Mutating a minibinder against a LuxR-like protein

The target is the transcription factor LuxR-like autoinducer-binding domain-containing protein from Alphaproteobacteria.

Target sequence: MGGQNDISTLLARLHAANPSGFAIALHIRFTSPRYLLQSYSKEWIDLYSRNGLVLQDPTVHWGFANTGTVRWSELRSQDEHGVMTLAAEHGKRFGVCVAIMEDGSRSIASFTRPDRELTDDEIAACEADLRNLHRLTQGVETFSPSVHATLKQMSIYLTHG

Starting minibinder: SGSEEELKAREKRELKRYMIELFRLMAEISYYLLEDLLKMHAAGDDEEERERIKREYERKVRPIQREARRTERKARRVIERLRRRQ

The two are predicted to dock like this:
């Protein structure tokens, strides 16, 4: 409640600086974030989510396995199911994936552009912004803990049996 | 036997559908959440407008959260069936 103004101000700045879009998954427990923010079009969000593309997205896989930053161009060879190709067809031709682990919690974000690679300075700014959001959103959740626990159990059965 | 393995395979397909549905509902909320936060920024210190924005957000999100709880319950029943087959 008191931190909502800080979050909204930061997101307004991010939105203005990244009009082509971002997706920010905060405080991930196993496979599900406690807090998810996206500036993509509703059409893209619906297409992506209805087709379960999160399960096949190389940027998500990278973000679960790594910390730091990686340009989307470095992940294209891992796009076995064409998720990044489809994203490019919808204006997300370039981007950066940022992943952090701070105080035992993981957050992952992608920031995209239609026209060129992000510069090193822009990437550093994206990483700094993710860290700020991470700290500002400690304890914020959109679903109950039981939903997240159930998602964890489902992922175990789907990968291990 | 083969019948048992067919039941497990069907139940895993059900779980995958429920997992995708929960991610879809989370994504739908994420769209409304960013929209809400941007409106809150534009409203500044106008407490009446901020309260209106909050009520509108809650009205949009509440049915999505209810559907997530329904989907969770369905998934738990499938998990229990899979557990009992061991």
């Amino acid at each position: 409640m008191g931190g909502q103004n800080d979050i909204s101000t930061l997101l307004a700045r991010l939105h203005a600086a990244n009009p082509s879009g971002f997706a920010i998954a905060l405080h991930i427990r196993f496979t599900s974030p406690r807090y998810l923010l996206q500036s993509y079009s509703k059409e893209w969000i619906d297409l992506y989510s209805r087709n379960g593309l999160v399960l096949q997205d190389p940027t998500v896989h990278w973000g679960f396995a790594n910390t730091g930053t990686v340009r989307w161009s470095e992940l294209r060879s891992q796009d076995e199911h064409g998720v990044m190709t489809l994203a490019a067809e919808h204006g997300k031709r370039f981007g950066v994936c940022v992943a952090i682990m701070e105080d035992g919690s993981r957050s992952i974000a992608s920031f995209t552009r239609p026209d060129r690679e992000l510069t090193d300075d822009e990437i550093a700014a994206c990483e700094a912004d993710l860290r700020n959001l991470h700290r500002l959103t400690q304890g914020v959740e959109t679903f109950s803990p039981s939903v997240h626990a159930t998602l964890k159990q489902m992922s175990i059965y789907l990968t291990h049996g | 036997s083969g019948s048992e393995e067919e039941l497990k395979a069907r139940e895993k397909r059900e779980l995958k559908r429920y997992m995708i549905e929960l991610f879809r509902l989370m994504a739908e909320i994420s769209y409304y959440l960013l929209e809400d936060l941007l409106k809150m920024h534009a409203a500044g210190d106008d407490e009446e407008e901020r309260e209106r924005i909050k009520r509108e957000y809650e009205r949009k999100v509440r049915p999505i959260q209810r559907e997530a709880r329904r989907t969770e319950r369905k998934a738990r029943r499938v998990i229990e069936r899979l557990r009992r087959r061991q």

All structures and binding outcomes here are computer predictions, not measurements.

The first design is K12V+R24D, in the binder's first helix, where Lys12 touches target Gly161 and Arg24 lies against target Ser49 and the like-charged Arg50. The pair is predicted to be damaging. Val12 only grazes target Leu158, while Asp24 hydrogen-bonds to target Ser49 but sits near target Asp46. One charge repulsion may simply replace another, though either mutation could be responsible.

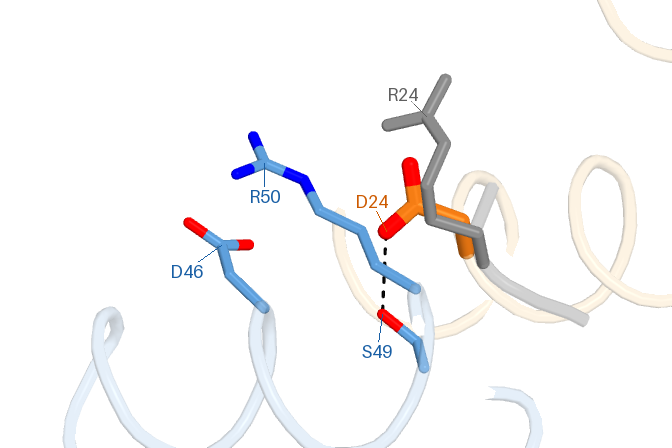
R24D beside target Asp46, Ser49 and Arg50, with the old side chain gray, the new one orange and target residues blue. Only one of the repeated predictions is pictured each time, with dashes for its possible hydrogen bonds; only those that persist from model to model count as bonds in the text.

R76L replaces a second-helix arginine that packs against target Thr150 and hydrogen-bonds to it. This is predicted to be severely damaging. Leu76 makes no lasting contact, the binder shifts, and its first helix loses contacts with target Val147, Met154 and Leu158. The hydrogen bond may help position the starting binder.

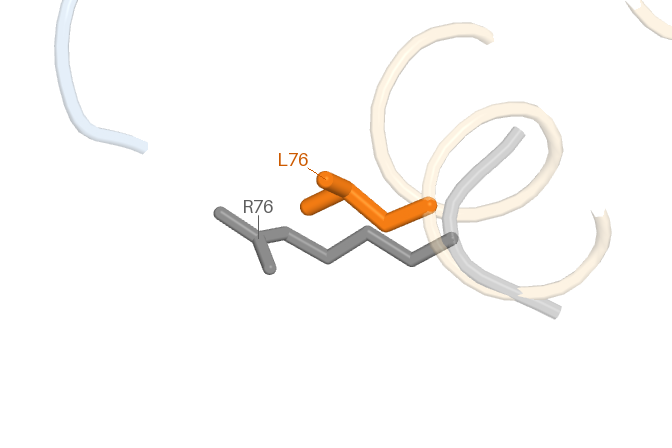
R76L, with the old binder superimposed on the new pose.

In I20V+H41Q, the original isoleucine touches target Gly52 and Leu55, and the histidine rests on target Ser8, Thr9 and Ala12. The predicted effect is damaging. Val20 no longer reaches Leu55 and Gln41 gives up Thr9, suggesting that thinner packing at one or both sites is the cost.

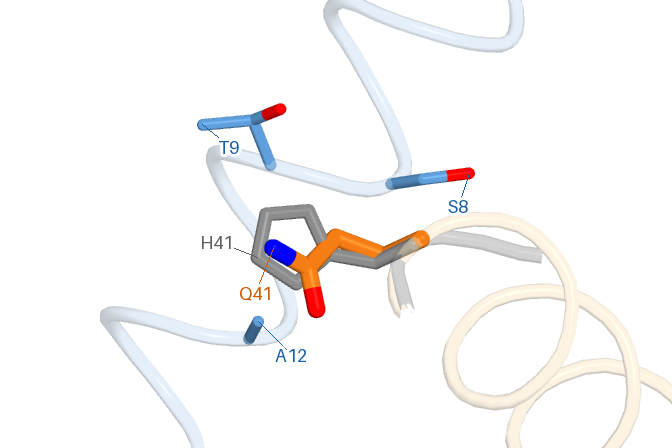
H41Q with target Ser8, Thr9 and Ala12.

K54R+A75M alters binder Lys54, which has no stable partner on the target, and Ala75, which sits against target Met154. Together they are predicted to be damaging. Neither new side chain settles on the target, and the binder moves: its Met19 trades target Met154 for Thr31, and its Leu22 leaves target Val147 and Leu151. Methionine may be too large for the alanine's space, although it is not tested alone.

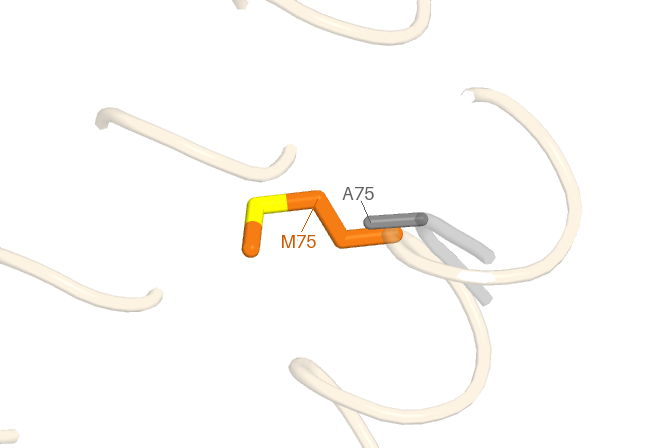
A75M, with the old binder overlaid on the new pose.

R76E reverses the charge of the arginine that bonds to target Thr150. The mutation is predicted to be damaging. Glu76 finds no steady partner, and binder Ser30 and Leu33 lose contact with target Leu37 and Tyr35, respectively. As with leucine, losing the link to Thr150 is a plausible cause.

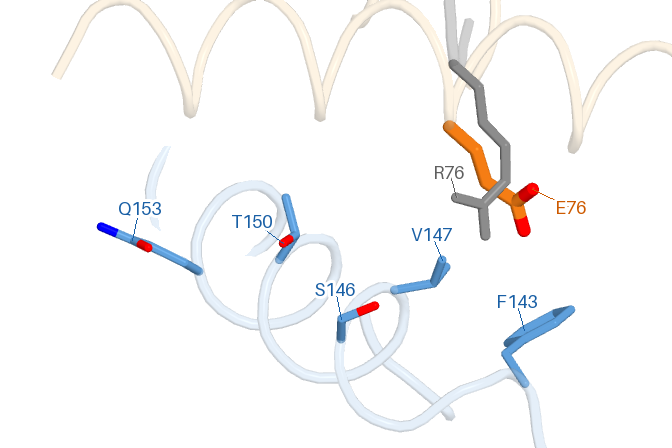
R76E with target Phe143, Ser146, Val147, Thr150 and Gln153.

S30E changes a first-helix serine that nestles against Leu36 and Leu37 of a target strand and hydrogen-bonds to the adjoining Gln38. The prediction is that this is severely damaging. The binder cannot be placed reliably, so there are no new contacts to interpret. A long, charged side chain probably does not fit so close to the strand.

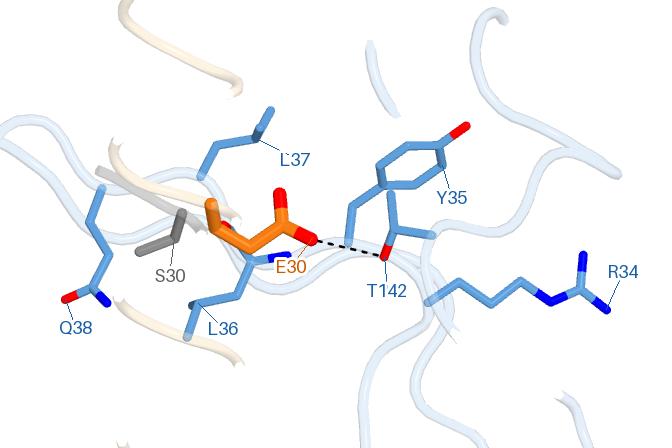
S30E with the target stretch from Arg34 to Gln38, and target Thr142.

I79M replaces a second-helix isoleucine that touches target Tyr157. It is predicted to be tolerated, with no clear gain, so the starting sequence remains the best design so far. Met79 keeps Tyr157 and also reaches target Gln153 and Met154, while binder Leu22 loses target Val147. These changes may cancel out.

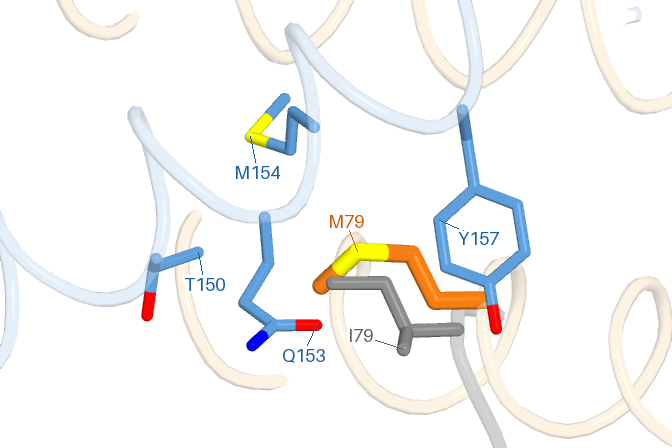
I79M with target Thr150, Gln153, Met154 and Tyr157.

Q65K acts on a second-helix glutamine that hydrogen-bonds to the backbone of target Thr142 and leans on target Phe143. This mutation is predicted to be advantageous and is carried forward. Lys65 keeps both interactions and adds packing against Thr142. Its long hydrocarbon stem likely covers more surface while its amino group still serves the backbone carbonyl.

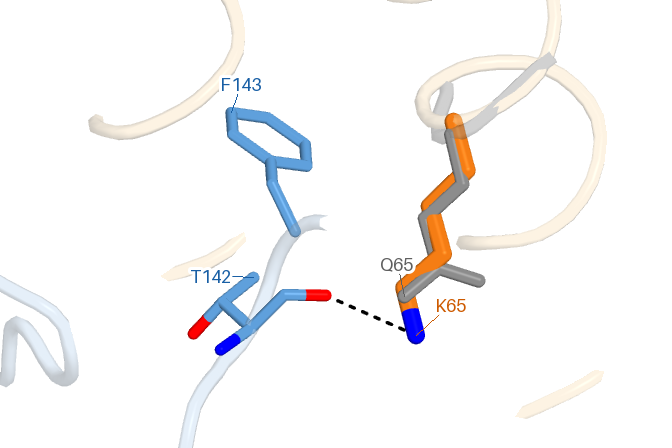
Q65K with target Thr142 and Phe143.

A27G+I29F is built on the Q65K design. Binder Ala27 lightly brushes target Leu36, Gln38, Ile45 and Ser49, and binder Ile29 meets target Thr142 and Phe143. The combination is predicted to be damaging. Both positions keep their partners, but contacts nearby rearrange, with binder Met26 exchanging target Pro33 for Leu151. Glycine may weaken the helix, or the bulky ring may displace its neighbors; this design cannot separate the two.

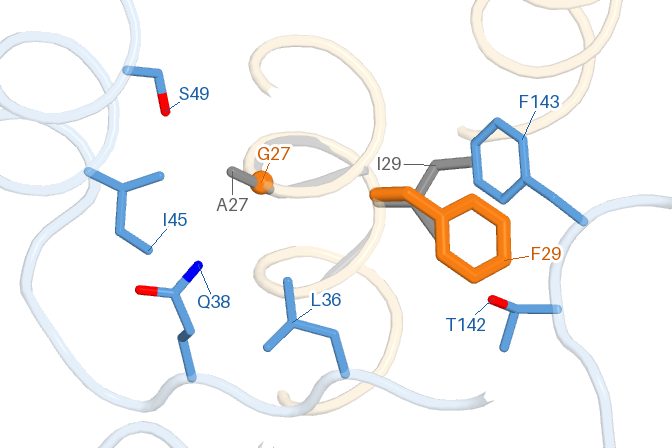
A27G+I29F with target Leu36, Gln38, Ile45, Ser49, Thr142 and Phe143.

L34T replaces a first-helix leucine lying among target Leu11, Phe22, Gln38 and Ser39. Predicted to be advantageous, it joins Q65K in the best design so far. Thr34 retains all of these but Leu11, which binder Leu38 now covers, and forms a hydrogen bond to the backbone of target Gln38. Satisfying a polar group on the strand probably outweighs the lost packing, including that of binder Ile20 on target Gly52 and Leu55.

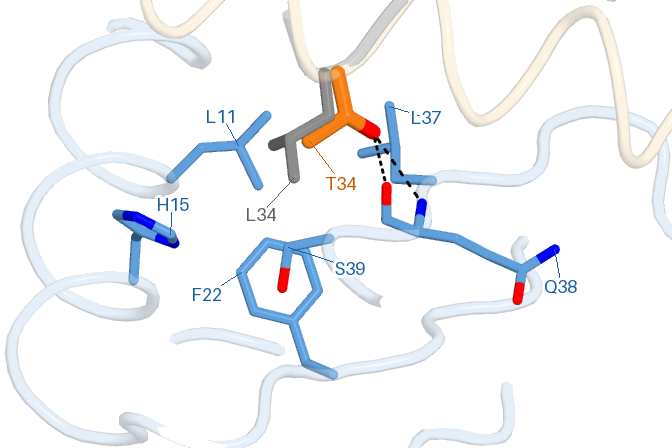
L34T with target Leu11, His15, Phe22, Leu37, Gln38 and Ser39.

L33E+L37H changes two leucines a helical turn apart. Binder Leu33 touches target Tyr35 and Leu37, and the binder's own Leu37 touches target Ile7, Ser8 and Leu11. The pair is predicted to be advantageous, and both mutations are kept. That packing survives, while Glu33 hydrogen-bonds to target Tyr35 and His37 to target Ser8 and Tyr35. Farther away, binder Lys12 gains a bond to the backbone of target His160. The target's hydroxyl groups seem to suit polar partners that still fill the space, though neither mutation can be credited alone.

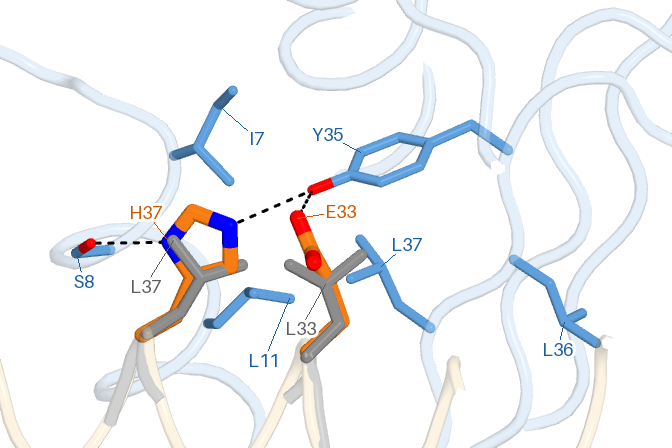
L33E+L37H with target Ile7, Ser8, Leu11, Tyr35, Leu36 and Leu37.

I29V+H37Y shortens the isoleucine on target Thr142 and Phe143 and replaces the histidine bonded to target Ser8 and Tyr35. The changes are predicted to be tolerated but neutral, and are not kept. Val29 holds the same partners. Tyr37 keeps the bond to Tyr35, bonds to target Gln4 instead of Ser8, and also touches target Leu37. Either ring may meet the need for packing combined with hydrogen bonding.

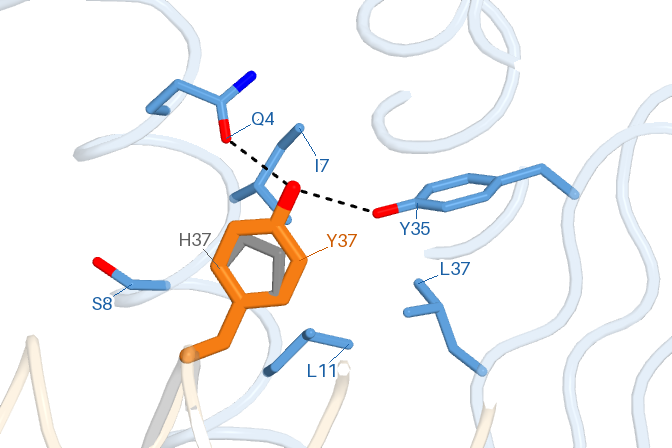
H37Y with target Gln4, Ile7, Ser8, Leu11, Tyr35 and Leu37.

R76P returns to binder Arg76, which in the best design so far touches target Thr150 without a hydrogen bond. Proline is predicted to be tolerated, making little difference, and arginine stays. Pro76 has no persistent contact, and binder Glu72 loses target Ser146, while binder Phe23 gains target Leu151. Arginine may matter less now that its bond is gone and other sites have changed. Still, proline usually disrupts helices, and the contacts do not fully explain this result.

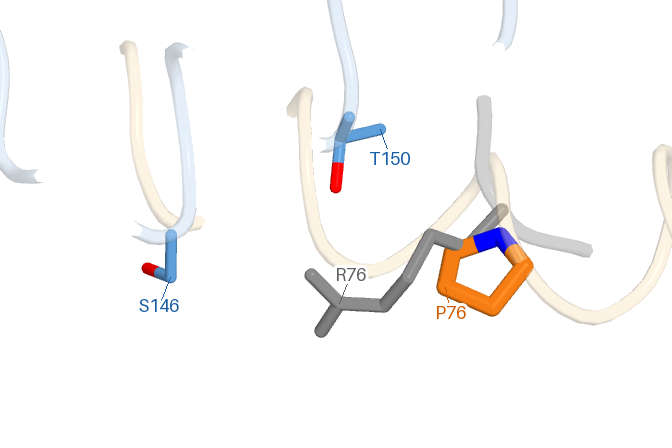
R76P with target Ser146 and Thr150.

Y18L swaps a first-helix tyrosine that only skims target Met154. Predicted binding is about the same, so the mutation is tolerated but not adopted. Leu18 touches Met154 just as lightly, which suggests a peripheral position, even though some contacts elsewhere drop away.

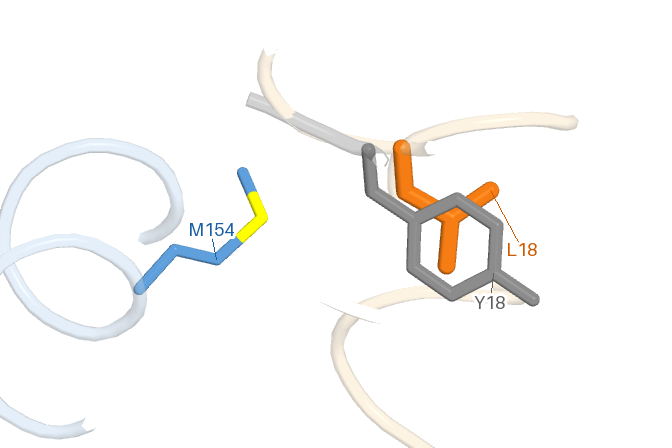
Y18L with target Met154.

L82V trims a leucine near the binder's C-terminus that rests on target Tyr157. Valine is predicted to be tolerated without benefit, and leucine is retained. Val82 still reaches Tyr157, and binder Lys12 picks up that tyrosine as binder Ile79 loses it. A smaller hydrophobic side chain appears sufficient here.

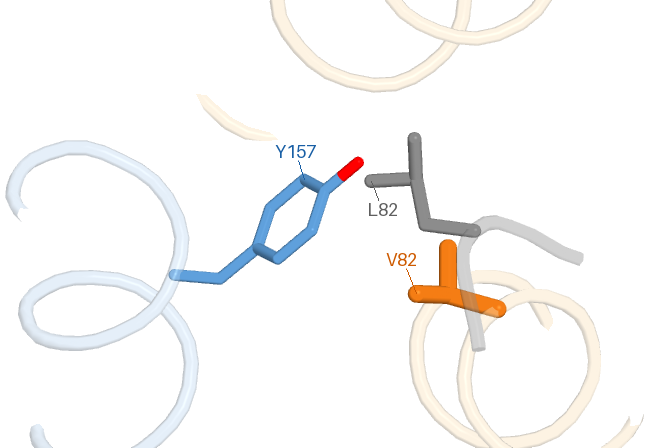
L82V with target Tyr157.

The best design overall is L33E+L34T+L37H+Q65K. It has a confidently modelled interface and is predicted to bind far better than the starting design.

Its sequence: SGSEEELKAREKRELKRYMIELFRLMAEISYYETEDHLKMHAAGDDEEERERIKREYERKVRPIKREARRTERKARRVIERLRRRQ

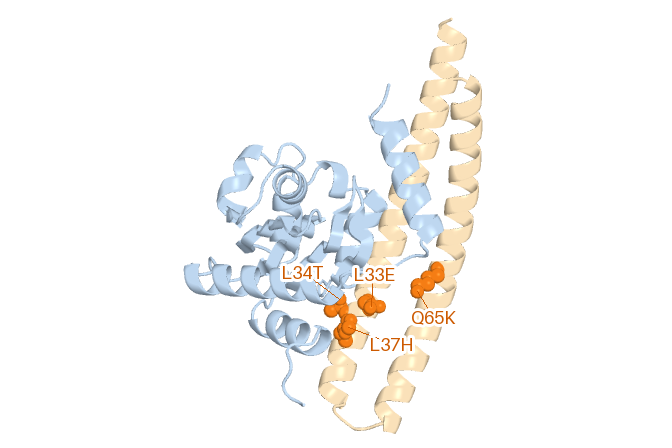
The whole final complex, with the target pale blue, the binder pale orange and the mutated side chains as orange spheres.

The predictions favor a binder whose first helix both packs and hydrogen-bonds along the target strand from Tyr35 to Gln38 and the helix around target Ser8. On the binder, that means a small serine at 30, threonine at 34, and glutamate at 33 together with a hydrogen-bonding ring at 37. Hydrophobic binder residues carry much of the remaining interface: Leu15, Met19 and Leu22 face the target helix from Val147 to Leu158, Met26 and Ile29 cover target Phe143, and Ile79 and Leu82, which accept similar side chains, meet target Tyr157. On the second helix, binder Glu72 bonds to target Ser146 and Thr150, and lysine is preferred to glutamine at 65, although its contacts are not steady in the final model.

The predictions disfavor glutamate at binder position 30, and leucine or glutamate at 76, at least while arginine there bonds to the target. More tentatively, because these mutations come in pairs, they argue against bulk at 75, aspartate at 24, reduced packing at 20 and 41, and glycine at 27 combined with phenylalanine at 29.